# Fitting a nanobody to an archaeal Brix domain protein

How do you cover a greasy patch without stranding the charges around it? That is the problem posed by this site on a Brix domain-containing ribosomal biogenesis protein from Euryarchaeota. Its strands mix leucine, methionine and isoleucine with charged side chains, and the neighbouring helices and loops add more charge. Any polar group that a binder shields from water needs a new partner.

The target: MTLVTTSRRSTLATRSIAKDLAFATGAGYLSRGKHGLREISDEHDLFIVFEQQRAGILMTLYREGEPCLMRIIKKHDTGVREGHLYRGIRTSDHELGGILEGTCTVDYLDHNDLVLAFDGPQKRCMTLILGRVLDDA

The starting binder, a 116-residue nanobody: EVQLVESGGGLVQAGGSLRLFCAASGFTVSSSSIAWLRQAPGKRREWVALIDYEGDELYADSVKDRFTISRDNAKNTVSLQMNSLKPEDTAIYFCARQARGSRLLWGQGTQVTVSS

In silico complex, binder last:
Amino acid sequence: MTLVTTSRRSTLATRSIAKDLAFATGAGYLSRGKHGLREISDEHDLFIVFEQQRAGILMTLYREGEPCLMRIIKKHDTGVREGHLYRGIRTSDHELGGILEGTCTVDYLDHNDLVLAFDGPQKRCMTLILGRVLDDA
Amino acid sequence: EVQLVESGGGLVQAGGSLRLFCAASGFTVSSSSIAWLRQAPGKRREWVALIDYEGDELYADSVKDRFTISRDNAKNTVSLQMNSLKPEDTAIYFCARQARGSRLLWGQGTQVTVSS
């Protein structure tokens, strides 16, 4: 089962994004506390960590205990869902989508930016604009 | 072929400083994003610091304000200045870039040991 968590010293915004992504994907959410990444990786083949950075919120996906994808959240918008709850994610990010296809439903969007959208509880919906952090020019 | 070679590791006392170097061949660091990762004994590899191709720097909370990543385009290297070192910083340090398919490419690593 996939797990979503944050760094040990996280903001409310960072935790909210992490919780809503866990909700949307059917992943577990872990309040980080004193848990180490080794402890998490021993029980979870795929996990996602959100961490506040100067440039934005860093999202790191870990597979088999190693980081496999990193994205910076440049912008996030929270809104109110007007339709039925959508289970899974919608994204223009094919690398992220490819990793998550084994965990949840992934619908691909055609968009110039890297977008990740998902529904949270109580009619919340989120849209994230992602940036690459290990890409080349 | 594309290679990364880490150097500059060693033994240092707590509170001390050390500078690591990542020499790149087969590509230019000026147009590349480079990360430093570390692996402590018995632990998983973790991200430490990153400099993107536009020059923005990112740091893990555990090293923020103590470590500085920088790029030397003339030497085609990326370095990691590590100050106020703690025993918890003891690890093999790797520099890495993204390869195709969202995989990381890293070198053989350089050992840093911080004695109390």

Every structure and binding verdict here is computed, and none is measured. Residues are numbered sequentially along each chain, without an antibody numbering scheme.

Each trial makes a swap in the parent sequence, meaning the best design so far. Only a swap that is predicted to improve binding is carried forward.

## CDR2 and the flanking loops

### Trial 1

Problem: Give me a call on p.Leu58Tyr: keep, cut, or indifferent?

Solution: Indifferent; predicted binding is flat. The binder's Leu58, in CDR2, rests against target Gln53. The larger tyrosine also reaches target Ala55, Leu58, Ile72 and Val133, while the backbone of framework Gly42 loses its hydrogen bond to target Arg38. Touching more of the target brings no net gain here.

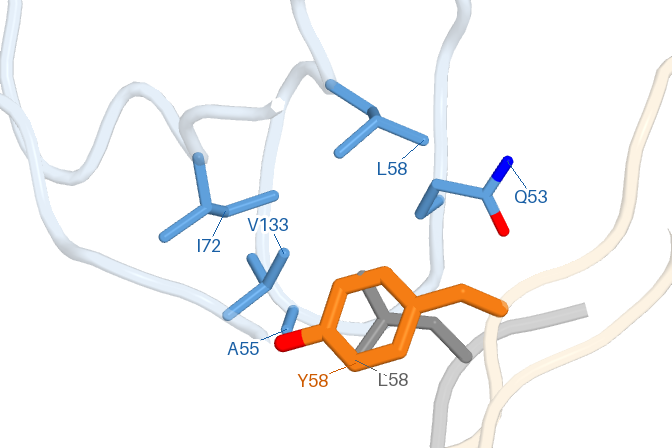
The p.Leu58Tyr swap near target Gln53, Ile72 and Val133, with the old side chain gray, the new one orange and target residues blue. Throughout, dashed lines are the polar contacts of just the one model drawn; the text follows the consensus of the predictions, so the two can differ.

### Trial 2

Problem: Will p.Ser102Val let the binder engage the target more strongly?

Solution: No, less strongly, the prediction says. Ser102 in CDR3 hydrogen-bonds to Glu95 on a target helix. Valine has no hydroxyl to offer that carboxylate, a plausible cause, though the variant's placement is too uncertain to check.

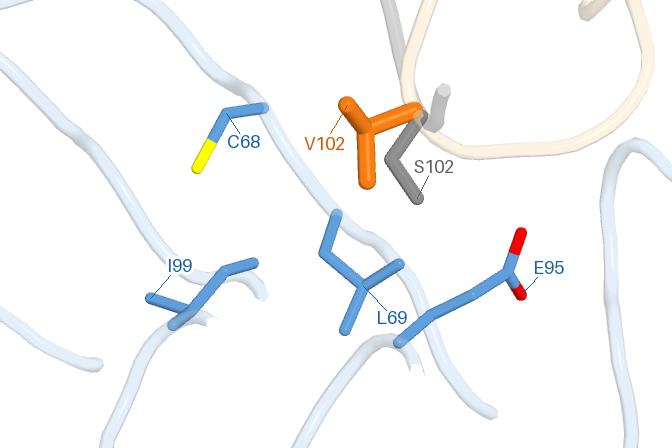
The p.Ser102Val swap beside target Glu95 and Ile99.

### Trial 3

Problem: Imagine a binder that differs from the parent sequence only by p.Leu58Gln. How would its affinity compare?

Solution: Lower predicted affinity. The leucine's contact with target Gln53 gives way to a model with no reliable binding position. A flexible amide may suit this partly greasy spot less well than leucine or a tyrosine ring does.

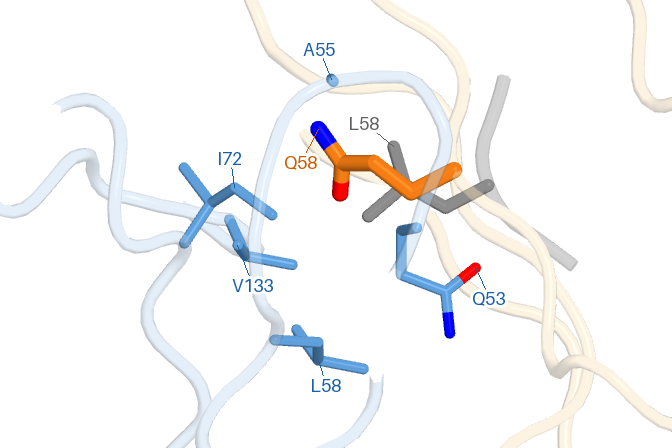
The p.Leu58Gln swap near target Gln53, Leu58 and Ile72.

### Trial 4

Problem: Keep, cut, or indifferent: what is your call on p.Ser31Thr?

Solution: Indifferent; modelled binding holds level. This CDR1 residue hydrogen-bonds to target Ala137 backbone to backbone, which threonine does just as serine did. Elsewhere, binder Ser102 loses its bond to target Glu95 at no evident cost, so that bond alone may not explain the valine result.

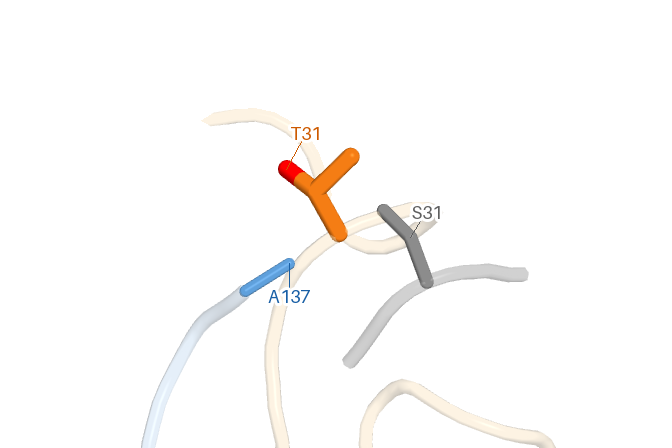
The p.Ser31Thr swap next to target Ala137.

## CDR2, CDR1 and the target's strands and tail

### Trial 5

Problem: Does p.Glu57Ile give the binder a stronger hold on the target?

Solution: Yes, a stronger one by prediction, and this becomes the parent sequence. Neither glutamate nor isoleucine at this CDR2 position touches the target consistently, but the whole binder shifts. Its Leu50 and Asp52 now meet target Ile72, and Asp52 forms a salt bridge with target Lys74.

In exchange, binder Ser31 lets go of target Ala137, and binder Ser33 lets go of target Leu134 and Asp135. The benefit seems indirect, perhaps because isoleucine favors an extended backbone that positions its neighbours differently.

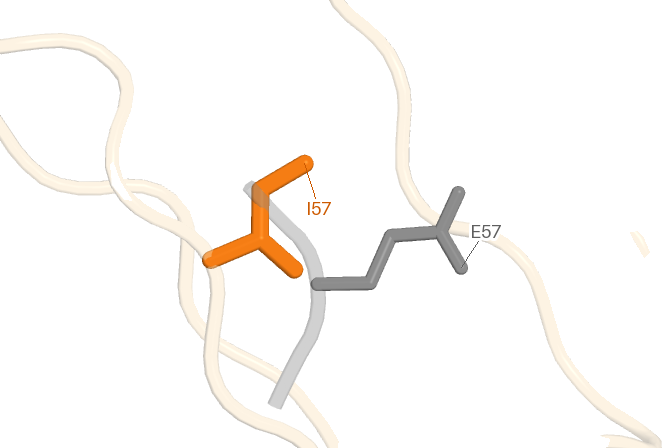
The p.Glu57Ile swap, with no target residue close enough to be drawn.

### Trial 6

Problem: Picture the parent sequence with only p.Tyr53Val changed. Where does its affinity land?

Solution: Higher in the model, so valine is carried forward. Tyr53 in CDR2 lies against target Arg132 and shares a backbone hydrogen bond with it. Valine drops that bond but touches both Arg132 and Val133, and binder Leu104 gains contact with target Met70. A compact, branched side chain probably nestles against this loop better than a long ring.

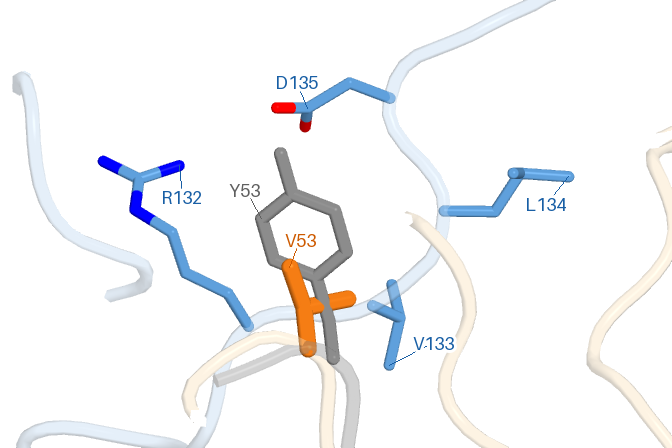
The p.Tyr53Val swap along target Arg132, Val133 and Leu134.

### Trial 7

Problem: Your call on p.Ser33Asp: keep, cut, or indifferent?

Solution: Cut; predicted binding worsens sharply. Ser33 in CDR1 sits against target Val133, and with aspartate the complex cannot be placed with confidence. A carboxylate is costly to strip of water, and a valine neighbour would offer nothing in return.

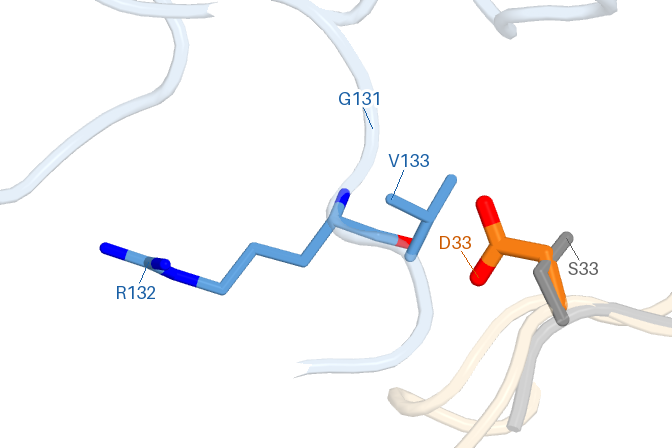
The p.Ser33Asp variant laid onto the earlier design's pose, near target Gly131, Arg132 and Val133.

### Trial 8

Problem: Will the binder grip more strongly with p.Asp52Glu?

Solution: No, the computed grip is far weaker. Asp52 in CDR2 touches target Ile72 and pairs with Lys74, whereas glutamate merely grazes Arg132. Binder Glu54 also loses its salt bridge to Lys74, and binder Leu50 and Val53 lose target Met70 and Val133, respectively. The charge is unchanged, so the extra methylene likely upsets a close fit.

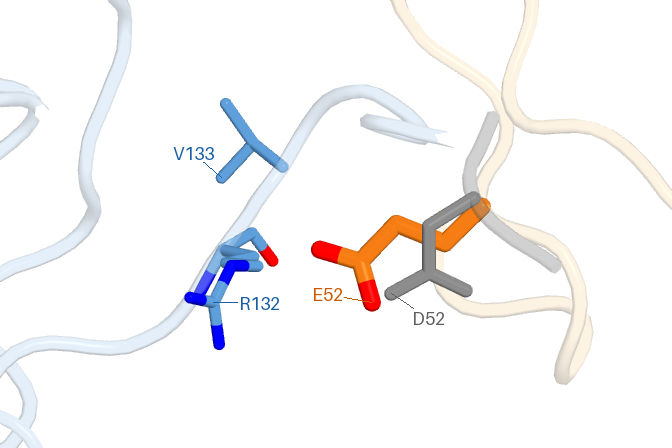
The p.Asp52Glu swap, with the old binder laid onto the new pose, near target Arg132 and Val133.

### Trial 9

Problem: Suppose p.Asp56Glu is the only difference from the parent sequence. How does affinity compare?

Solution: Much lower, as modelled. Asp56, also in CDR2, leans on target Lys74 and forms a salt bridge with it. The glutamate version has no dependable pose to inspect, but the echo of position 52 suggests that this lysine needs its partners at aspartate's shorter reach.

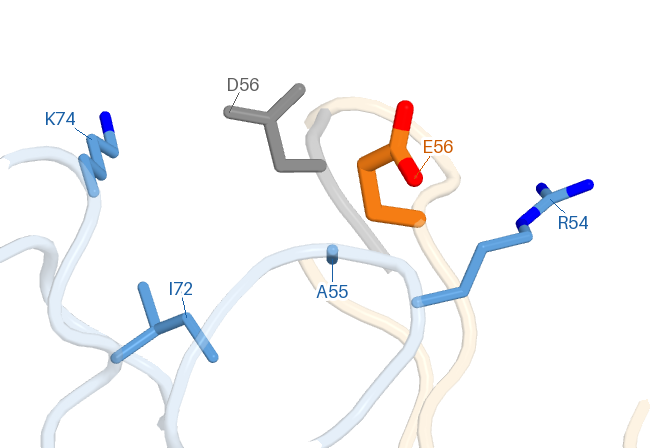
The p.Asp56Glu swap near target Ala55, Ile72 and Lys74.

## CDR3 and the CDR2 turn

### Trial 10

Problem: Is p.Gln98Asp a keep, a cut, or indifferent?

Solution: Cut; predicted binding falls steeply. Gln98 in CDR3 hydrogen-bonds to target Arg71 and to the backbone of target Cys68. An acid might look attractive beside arginine, but aspartate is shorter and lacks the amide's hydrogen donor. That may be why the model finds no convincing arrangement.

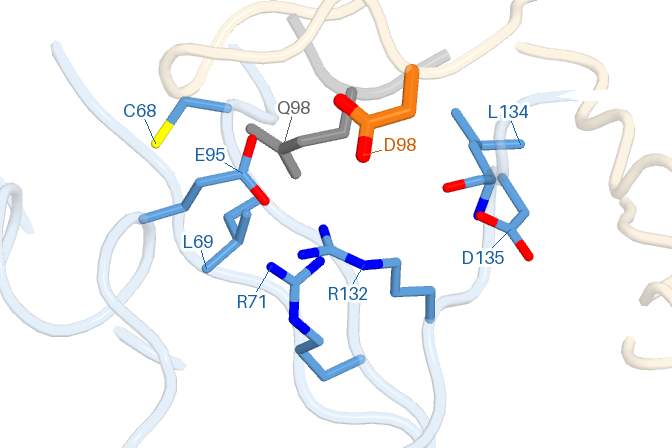
The p.Gln98Asp swap near target Cys68, Arg71 and Glu95.

### Trial 11

Problem: Can p.Val53Trp make the binder engage more strongly?

Solution: No, engagement is predicted to weaken. Valine touches target Arg132 and Val133, while tryptophan keeps only Arg132, as tyrosine did. Both aromatic residues fare worse than valine, which points to a spot better suited to a small hydrophobic group.

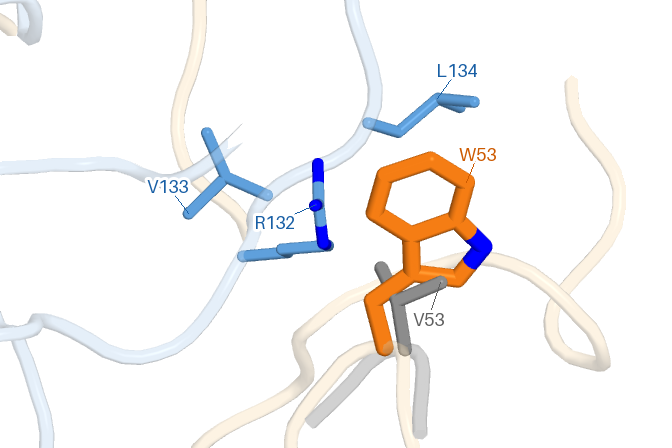
The p.Val53Trp swap beside target Arg132, Val133 and Leu134.

### Trial 12

Problem: Imagine the parent sequence altered only by p.Arg100Asn. What happens to affinity?

Solution: Computed affinity is far lower. Arg100 in CDR3 only brushes target Glu95, Asp136 and Ala137, yet with asparagine the binder has no trustworthy placement. Such light contact does not explain the drop, though losing a positive charge near acidic residues may contribute.

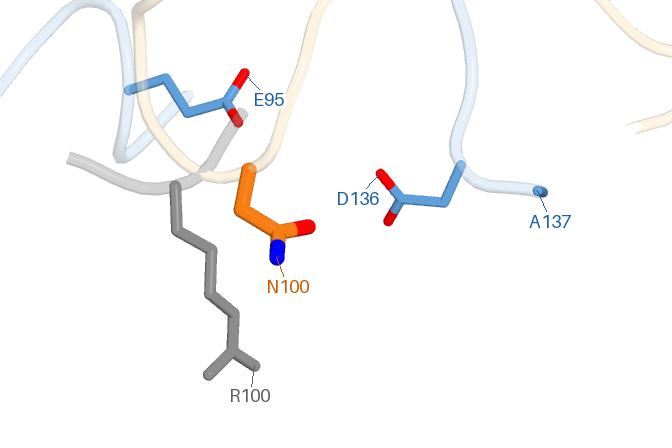
The p.Arg100Asn swap near target Glu95, Asp136 and Ala137.

## The sheet-facing surface and CDR1

### Trial 13

Problem: Make the call on p.Ala35Leu: keep, cut, or indifferent?

Solution: Cut; modelled binding worsens. Alanine and leucine at this CDR1 position both touch target Met70, but the surroundings rearrange. Binder Trp47 and Tyr59 gain hydrogen bonds to target Glu51 and Gln53, respectively, and binder Val53 trades target Val133 for Leu134. Meanwhile, binder Leu58 loses target Gly56, and binder Ser102 loses its bond to target Glu95. The added bulk may nudge the surfaces out of register.

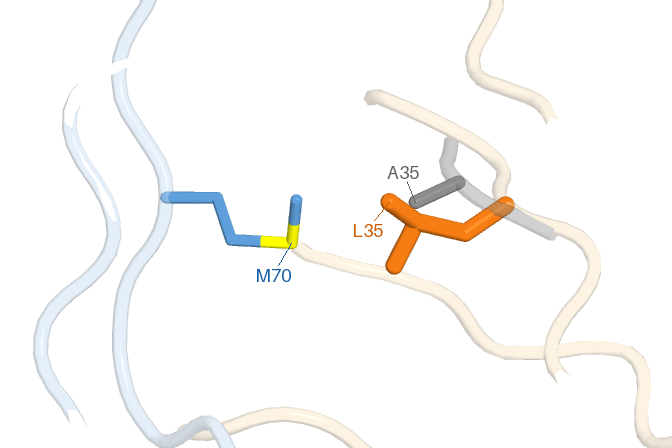
The p.Ala35Leu swap facing target Met70.

### Trial 14

Problem: Will p.Leu58Ala let the binder engage the target more strongly?

Solution: Yes, far more strongly by prediction, making this the parent sequence. The binder's Leu58 by now touches target Gln53, Ala55, Gly56, Leu58 and Ile72, and alanine retains only Gln53. However, the backbone of binder Tyr59 gains a hydrogen bond to Gln53, binder Asp56 meets target Ala55, and framework Arg45 settles against target Glu66. Lost are the contacts of binder Ser33 and Ala35 with target Val133 and Met70, and framework Arg44's hydrogen bond to target Ser41.

Trimming the side chain plausibly lets CDR2 seat better. Tyrosine and glutamine, tried before the binder shifted, would not have freed that space.

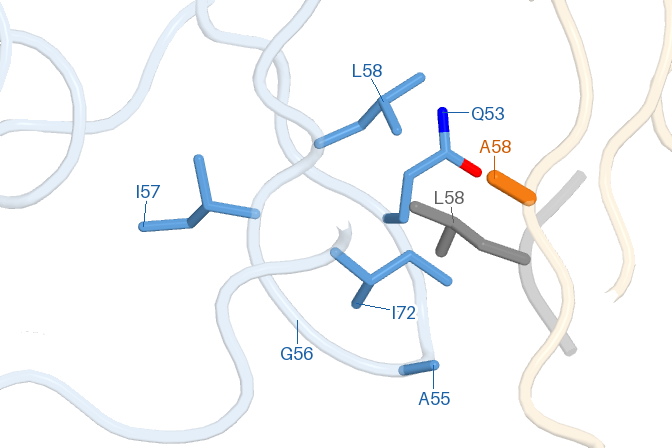
The p.Leu58Ala swap near target Gln53, Ala55, Gly56, Leu58 and Ile72.

### Trial 15

Problem: Consider a binder that departs from the parent sequence only by p.Ser31Arg. How would its affinity compare?

Solution: Comparable, with predicted affinity roughly unchanged. Serine and arginine both rest against target Leu134, and the new charge forms no salt bridge with the acidic tail. Binder Leu50 loses contact with target Met70. As with threonine, this CDR1 position appears tolerant, and serine stays.

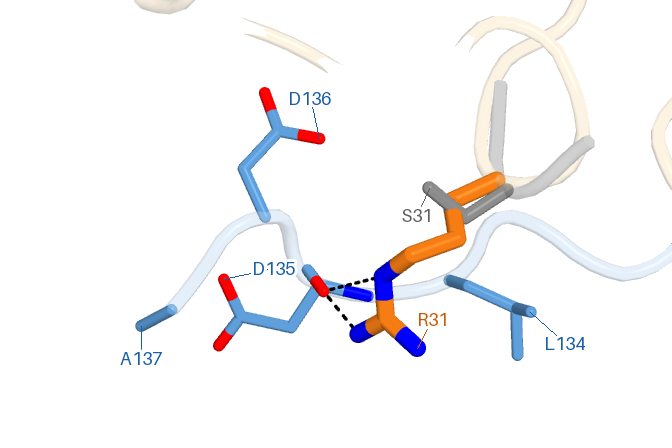
The p.Ser31Arg swap beside target Leu134, Asp135, Asp136 and Ala137.

## What this target wants

The best design carries p.Tyr53Val/p.Glu57Ile/p.Leu58Ala. Its interface is modelled with confidence, and its predicted binding is far better than at the start.

Its sequence: EVQLVESGGGLVQAGGSLRLFCAASGFTVSSSSIAWLRQAPGKRREWVALIDVEGDIAYADSVKDRFTISRDNAKNTVSLQMNSLKPEDTAIYFCARQARGSRLLWGQGTQVTVSS

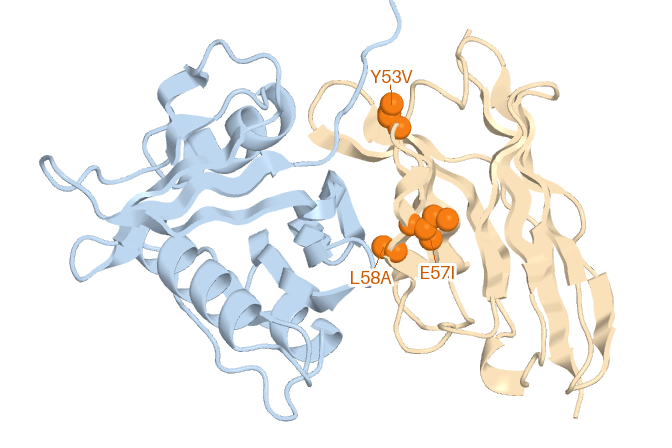
The whole final complex, with the target pale blue, the binder pale orange and the side chains that differ from the start as orange spheres.

The predictions favor an acidic CDR2 around target Lys74, supplied by Asp52, Glu54 and Asp56, with short aspartates at 52 and 56. Alongside, they favor compact valine at binder position 53 against target Arg132 and Leu134, isoleucine at 57, and alanine at 58, where the neighbouring Tyr59 backbone bonds to target Gln53.

In CDR3, they favor keeping Gln98's amide for the target Cys68 backbone, Ser102's hydroxyl for target Glu95, and Arg100's positive side chain. Other modelled supports were never swapped. Binder Trp47 and Leu50 cover target Met70, binder Leu37 and Leu104 meet target Pro67, and binder Arg44 and Arg97 pair with target Asp42 and Asp136, respectively.

Binder position 31 looks forgiving. The predictions disfavor longer acids at 52 and 56, aspartate at 33 or 98, aromatic rings at 53, leucine at 35 and glutamine at 58. Overall, they favor side chains small enough to let the binder seat well, with charges and hydrogen-bonding groups held at the proper reach.